# Reading the interface between a minibinder and a DUF488 protein

A tyrosine on one helix of the target offers a broad ring to pack against and a hydroxyl for hydrogen bonding. The site around it includes nonpolar side chains, lysines, a glutamate and a serine-rich loop. The target is a DUF488 family protein from Nitrososphaerota, and its partner is a helical minibinder of 72 residues.

Target sequence: MIKTKRIYDPKEDSDGIRILITRKWPPGQKKDRFDEWIKDLSPEEDTLNKWEDSKRTEEDWKRYSVKFYPQMKESKAVDKIEELRQRSKKGETITLLCFCEKGEHCHRYIVKSLIEGSSTVIESD

Starting binder: SEQFIRELQALFPLMTPEERWDAVILGLYIRDFGPRDPFTEQAFRELIQVLRANGNEEAARRVEEIFRRAQQ

A model of the two together, with the target as the first chain:
Amino acid sequence: MIKTKRIYDPKEDSDGIRILITRKWPPGQKKDRFDEWIKDLSPEEDTLNKWEDSKRTEEDWKRYSVKFYPQMKESKAVDKIEELRQRSKKGETITLLCFCEKGEHCHRYIVKSLIEGSSTVIESD
Amino acid sequence: SEQFIRELQALFPLMTPEERWDAVILGLYIRDFGPRDPFTEQAFRELIQVLRANGNEEAARRVEEIFRRAQQ
Repeated sequence: MIKTKRIYDPKEDSDGIRILITRKWPPGQKKDRFDEWIKDLSPEEDTLNKWEDSKRTEEDWKRYSVKFYPQMKESKAVDKIEELRQRSKKGETITLLCFCEKGEHCHRYIVKSLIEGSSTVIESD
Repeated sequence: SEQFIRELQALFPLMTPEERWDAVILGLYIRDFGPRDPFTEQAFRELIQVLRANGNEEAARRVEEIFRRAQQ
């Protein structure tokens, strides 16, 4: 089962394996807040910086997305997505962690959609 | 719209894992930008081209029909 959550939200036993997929260390958080860190599923630095420095409009998210989706087609990202898919099929619960508020545009929902092989995933935790 | 995304997902049994990857991404473009956004149109064409290059003519024809209807 693949779940999504903000790293700043309360840690719960139902989260299972907590995997950070951010580029940067989460400000104010300790290593005990997550079990694994997979940077290969985070946006590249330039893509992330342009988004963070933008007004975060729908057009800005489109610019982010057109850079992020090709990155997720690279072998290092594909290999990690396939690994997580197989772990989930074997019964692991995995919670993908990032910084963004619930319901805001965030790559954690894209990564969940890719693991599940579904484009109907709602941008919600 | 969500109808086109569901139609794409119904074709997944006709696709290889790699082809499904591209189809999921196309579905995300449709959801986020709409079926007629220039990037979505490009993603349609790229998926059709990959399917045909792989010899997957049935899936290519089905995706092409979805694309044509999305342009209306």

All structures and effects on binding here are computational predictions, not measurements.

The binder initially docks mainly through helix 2. Its Trp21 lies against target Met72, Val78, Ile81 and Leu114, its Asp22 pairs with target Lys73, and its Ile25, Leu28 and Tyr29 surround target Tyr69. Each trial makes replacements in the parent sequence, the best binder so far, and only improvements are carried forward.

## Trial 1: Tyr29Arg

For the Tyr29Arg variant, predicted binding strength grows greatly. The helix 2 tyrosine rests on target Val66 and Tyr69, whereas arginine only grazes Tyr69. Binder Val24 gains packing against target Ser113 and Ser118, while other contacts lapse. These exchanges do not clearly explain so large a gain. The variant becomes the parent sequence.

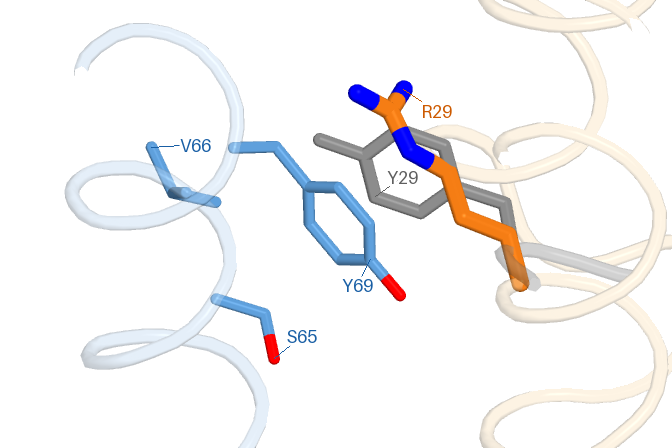
Tyr29Arg is shown with the old side chain in gray, the new one in orange, and target Ser65, Val66 and Tyr69 in blue. Each close-up shows one of several predicted models, with close polar atoms joined by dashes; a bond that most other predictions lack is treated as absent in the text.

## Trial 2: Trp21Ile/Asp32Gln/Phe39Asn

The modelled interface for Trp21Ile/Asp32Gln/Phe39Asn is likely better than that of the parent sequence. Isoleucine keeps target Val78 and Ile81 but releases Leu114. Position 32 leaves target Trp61 and the like-charged Glu123 to meet Lys62 and hydrogen-bond with Ser65. On helix 3, asparagine gives up most of phenylalanine's packing.

The binder shifts, and its Arg20 forms a salt bridge with target Glu82. Better charge matching may help, but no single replacement can take the credit. All three are carried forward.

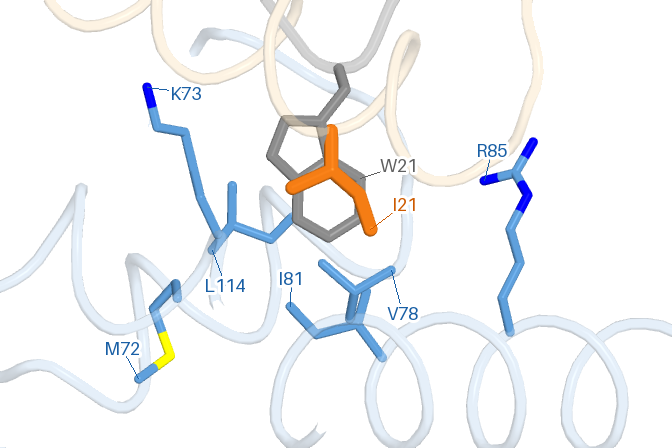
Trp21Ile is shown among target residues including Val78, Ile81 and Leu114.

## Trial 3: Glu46Arg

Predicted affinity for Glu46Arg is compromised. The helix 3 glutamate forms a salt bridge with target Lys73, and arginine puts a positive charge there, probably turning attraction into repulsion.

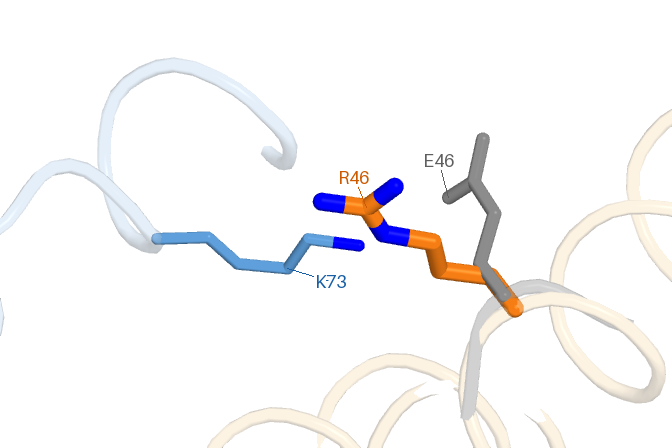
Glu46Arg is shown beside target Lys73.

## Trial 4: Asp22Trp

The binder carrying Asp22Trp falls far short of the parent sequence in predicted binding. Aspartate packs and pairs with target Lys73, and a bulky, neutral ring cannot supply its charge. The variant has no reliable docking position, so this explanation is tentative.

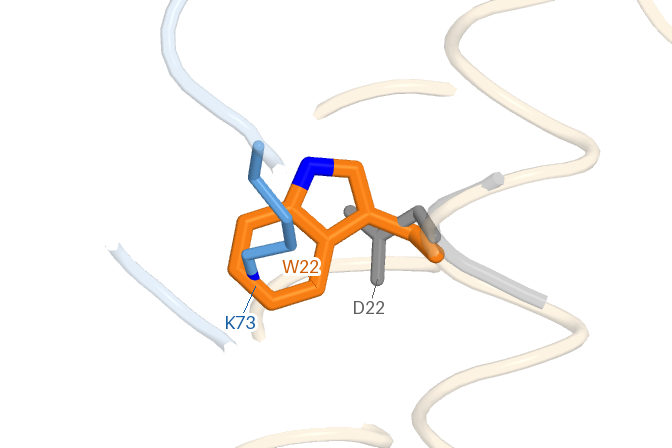
Asp22Trp is laid onto the parent's pose near target Lys73.

## Trial 5: Arg20Lys

Here Arg20Lys lowers predicted binding. Early in helix 2, arginine pairs with target Glu82 and lies against target Arg85 despite their like charges. Lysine holds no lasting contact, suggesting that arginine's reach and flat guanidinium group matter beyond charge alone.

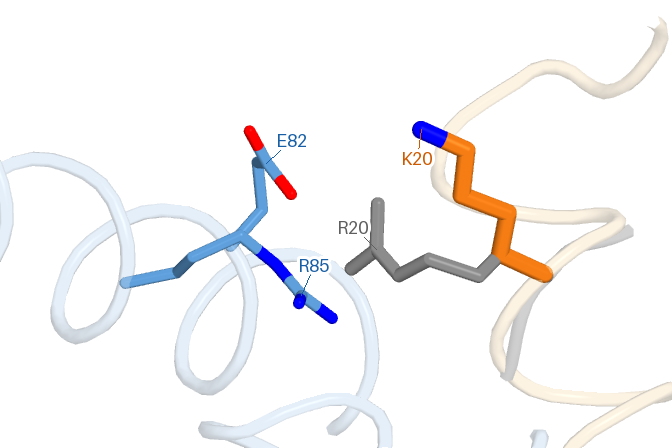
Arg20Lys is shown with target Glu82 and Arg85.

## Trial 6: Gln9Arg/Asp22Tyr/Gln32Arg

Once Gln9Arg/Asp22Tyr/Gln32Arg is made, the binder is expected to grip far more loosely than the parent sequence does. Gln9, on helix 1, only skims the target loop, but the other replacements remove the partners of target Lys73 and Ser65. No dependable pose emerges. Losing Asp22 is a plausible cause, though it is not isolated here.

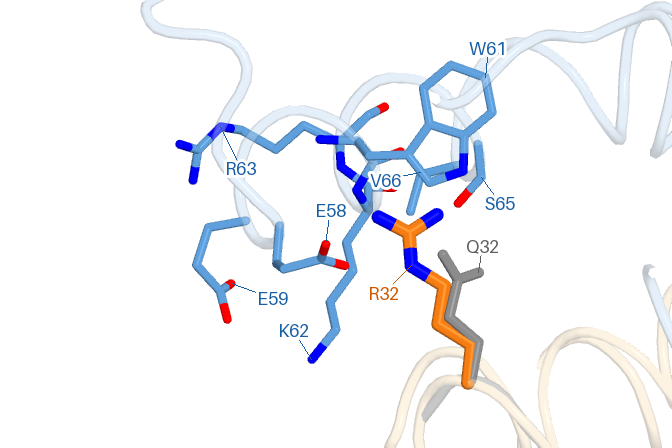
Gln32Arg is laid onto the parent's pose near target Trp61, Lys62 and Ser65.

## Trial 7: Arg29Tyr

For the Arg29Tyr variant, computed binding strength grows greatly. Tyrosine gives up arginine's hydrogen bond to the target Val66 backbone but still lies against target Tyr69. Binder Ile25 now reaches target Met72, and binder Gln32 hydrogen-bonds to target Tyr69.

This reverses trial 1, yet both steps are favored. The three intervening replacements and the shifted pose presumably change what suits position 29. The variant becomes the parent sequence.

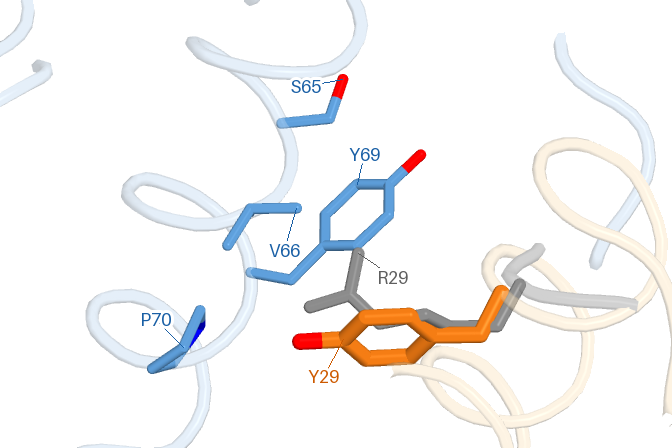
Arg29Tyr is shown with target Ser65, Val66, Tyr69 and Pro70.

## Trial 8: Arg31Ser

The modelled interface for Arg31Ser is likely about equal to that of the parent sequence. The helix 2 arginine hydrogen-bonds to target Thr120 and the Ser119 backbone, while serine scarcely reaches Ser119. Those bonds appear dispensable, but without a gain Arg31 stays.

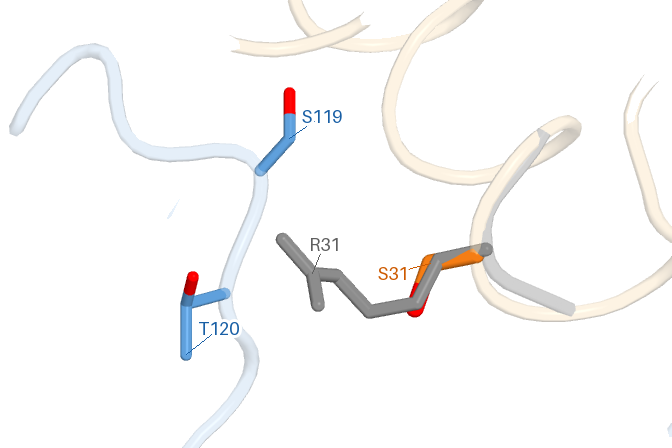
Arg31Ser is shown beside target Ser119 and Thr120.

## Trial 9: Phe12Met

Predicted affinity for Phe12Met is essentially unaltered. Either side chain only brushes target Gly117 from helix 1, and binder Arg31 loses its packing against target Thr120 at no evident cost.

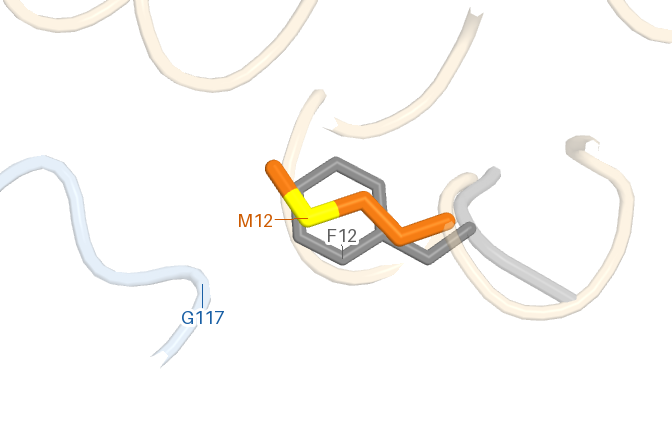
Phe12Met is shown near target Gly117.

## Trial 10: Ala43Asp

The binder carrying Ala43Asp roughly matches the parent sequence in predicted binding. On helix 3, alanine hardly meets target Lys73, whereas aspartate forms a salt bridge with it. However, the bridges from binder Asp22 to Lys73 and from binder Arg20 to target Glu82 disappear. Gains and losses may cancel.

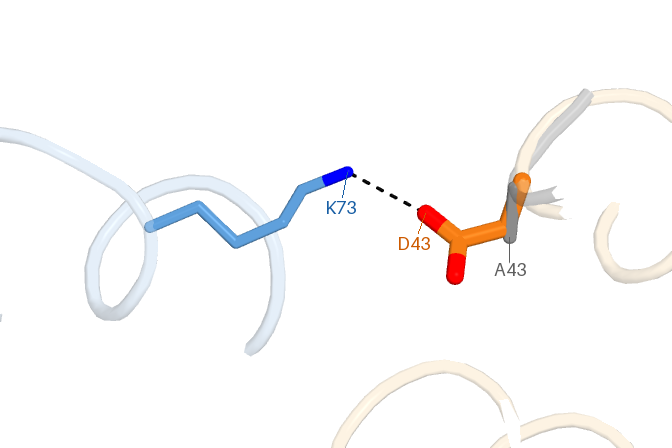
Ala43Asp is shown beside target Lys73.

## Trial 11: Ile25Phe/Gly27Ile/Tyr29Leu

Here Ile25Phe/Gly27Ile/Tyr29Leu sharply lowers predicted binding. Phenylalanine keeps target Tyr69 and adds Pro70, but loses Met72, Lys73 and Leu114. The new isoleucine meets target Ser119, while leucine lets go of Tyr69. Binder Arg20 and Val24 also lose contacts. Helix 2 seems to seat less well, though the three effects cannot be separated.

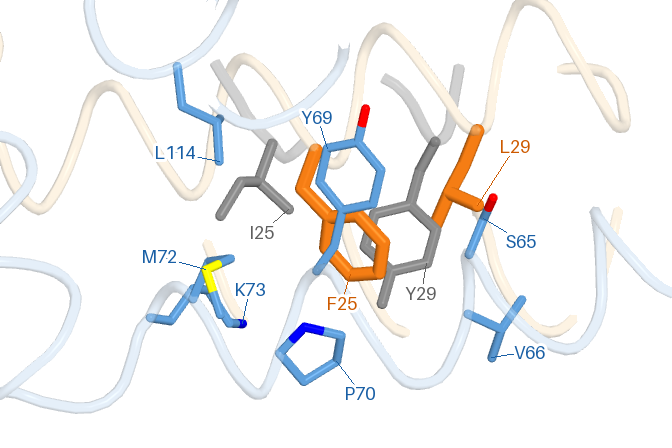
Ile25Phe and Tyr29Leu are shown with target Val66, Tyr69, Pro70, Met72 and Leu114.

## Trial 12: Phe12Tyr

Once Phe12Tyr is made, the binder is expected to grip about as tightly as the parent sequence does. The ring still skims target Gly117, and now Ser119, but its hydroxyl finds no hydrogen bond on the target.

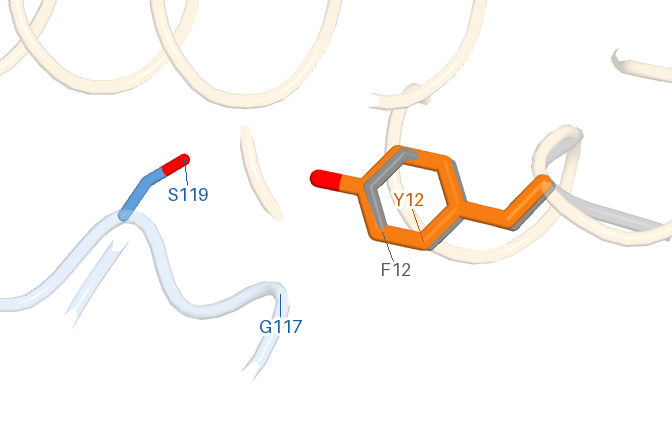
Phe12Tyr is shown near target Gly117 and Ser119.

## Trial 13: Phe12His

For the Phe12His variant, predicted binding strength persists. Histidine, like phenylalanine, makes only glancing contact with target Gly117. Three tolerated replacements suggest that this position is peripheral.

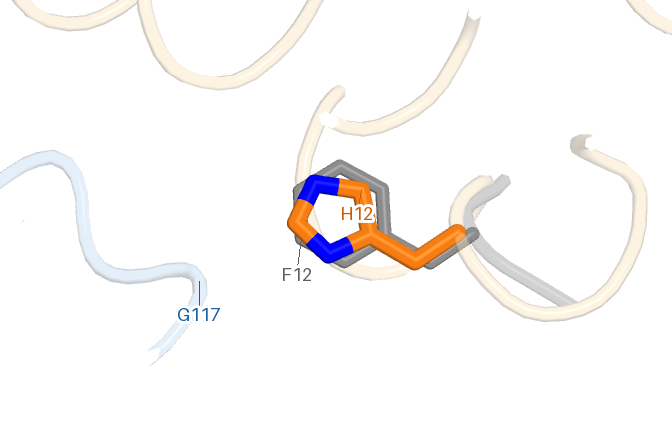
Phe12His is shown near target Gly117.

## Trial 14: Asp22Trp/Ile25Thr/Ala43Trp

The modelled interface for Asp22Trp/Ile25Thr/Ala43Trp is likely worse than that of the parent sequence. Both tryptophans lie against target Lys73, but the salt bridge from position 22 is gone. Threonine retains only target Tyr69 among isoleucine's partners. The setback is milder than with Asp22Trp alone, perhaps because binder Trp43, which also reaches target Pro70, partly compensates.

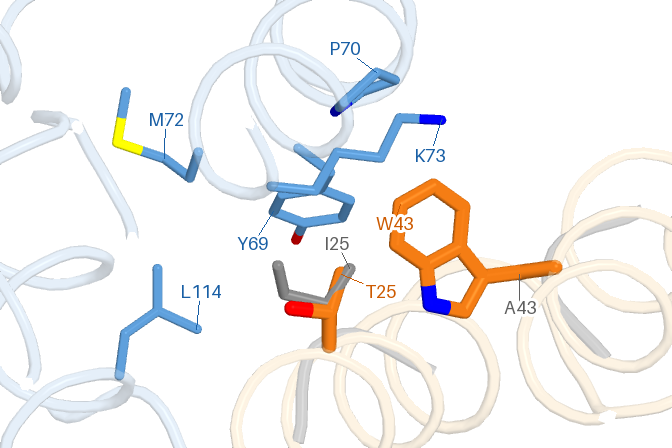
Ile25Thr and Ala43Trp are shown with target Tyr69, Pro70, Met72, Lys73 and Leu114.

## Trial 15: Ile21Phe/Tyr29Val/Asn39Glu

Predicted affinity for Ile21Phe/Tyr29Val/Asn39Glu is severely compromised. Phenylalanine adds target Met72 and Leu114 to isoleucine's partners, valine keeps Tyr69, and glutamate settles against Val66. Yet binder Pro17 and Arg20 both lose target Glu82. The extra packing may come at the expense of seating the start of helix 2.

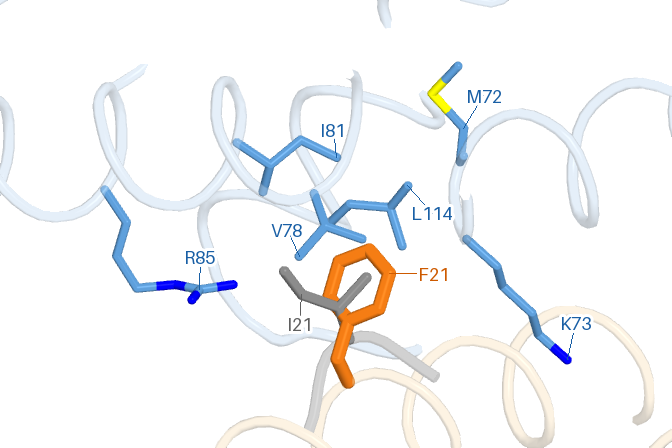
Ile21Phe is shown among target Met72, Val78, Ile81 and Leu114.

## Trial 16: Ile21Arg

The binder carrying Ile21Arg greatly underperforms the parent sequence in predicted binding. Arginine keeps target Val78, loses Ile81 and pairs with Glu82, which binder Pro17 and Arg20 relinquish. The new salt bridge probably cannot repay those losses and the cost of placing a charge beside a nonpolar patch.

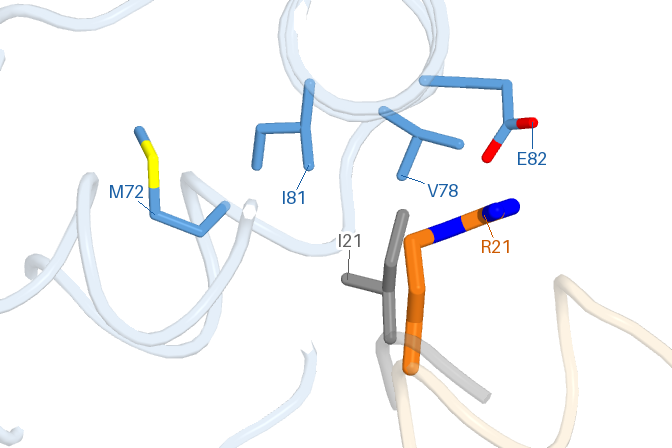
Ile21Arg is shown with target Met72, Val78, Ile81 and Glu82.

## Trial 17: Ile21Met/Asp22Glu/Phe33Ile

Here Ile21Met/Asp22Glu/Phe33Ile lowers predicted binding. Glutamate preserves the bridge to target Lys73, and the new isoleucine keeps Lys62 and Val66. Methionine trades target Val78 for Leu114, and the contacts with Glu82 vanish again. That pattern points toward position 21 without isolating it.

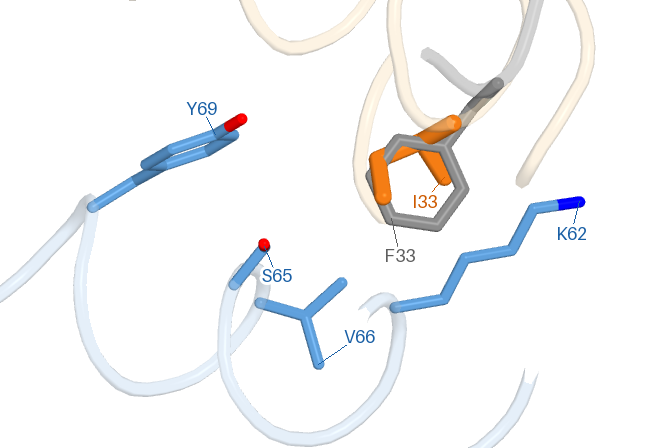
Phe33Ile is shown with target Lys62, Ser65, Val66 and Tyr69.

## What this target wants from a binder

The best design overall comes from trial 7: SEQFIRELQALFPLMTPEERIDAVILGLYIRQFGPRDPNTEQAFRELIQVLRANGNEEAARRVEEIFRRAQQ

It differs from the start by Trp21Ile/Asp32Gln/Phe39Asn and is predicted to bind far better, with a confidently modelled interface.

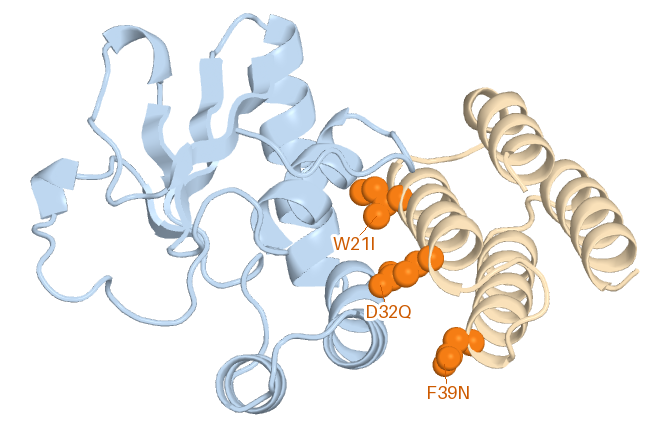
The final complex shows the target in pale blue and the binder in pale orange, with side chains that differ from the start as orange spheres.

The predictions favor a nonpolar face on binder helix 2. Ile21 covers target Val78 and Ile81, Val24 meets the target loop, and Ile25, Leu28 and Tyr29 gather around target Tyr69. The preference for tyrosine at 29 depends on the surrounding sequence.

Around that face, they favor matched polar partners: binder Asp22 and Glu46 for target Lys73, binder Arg20 for target Glu82, and probably binder Gln32 for target Ser65 and Tyr69. Binder positions 12, 31 and 43 tolerate the single replacements tried.

They disfavor arginine at binder positions 21 or 46, lysine at 20 and aromatic rings at 22. Combinations that replace Ile21 or Ile25 also fare poorly, even when they add contacts, so each new contact is best weighed against those it displaces.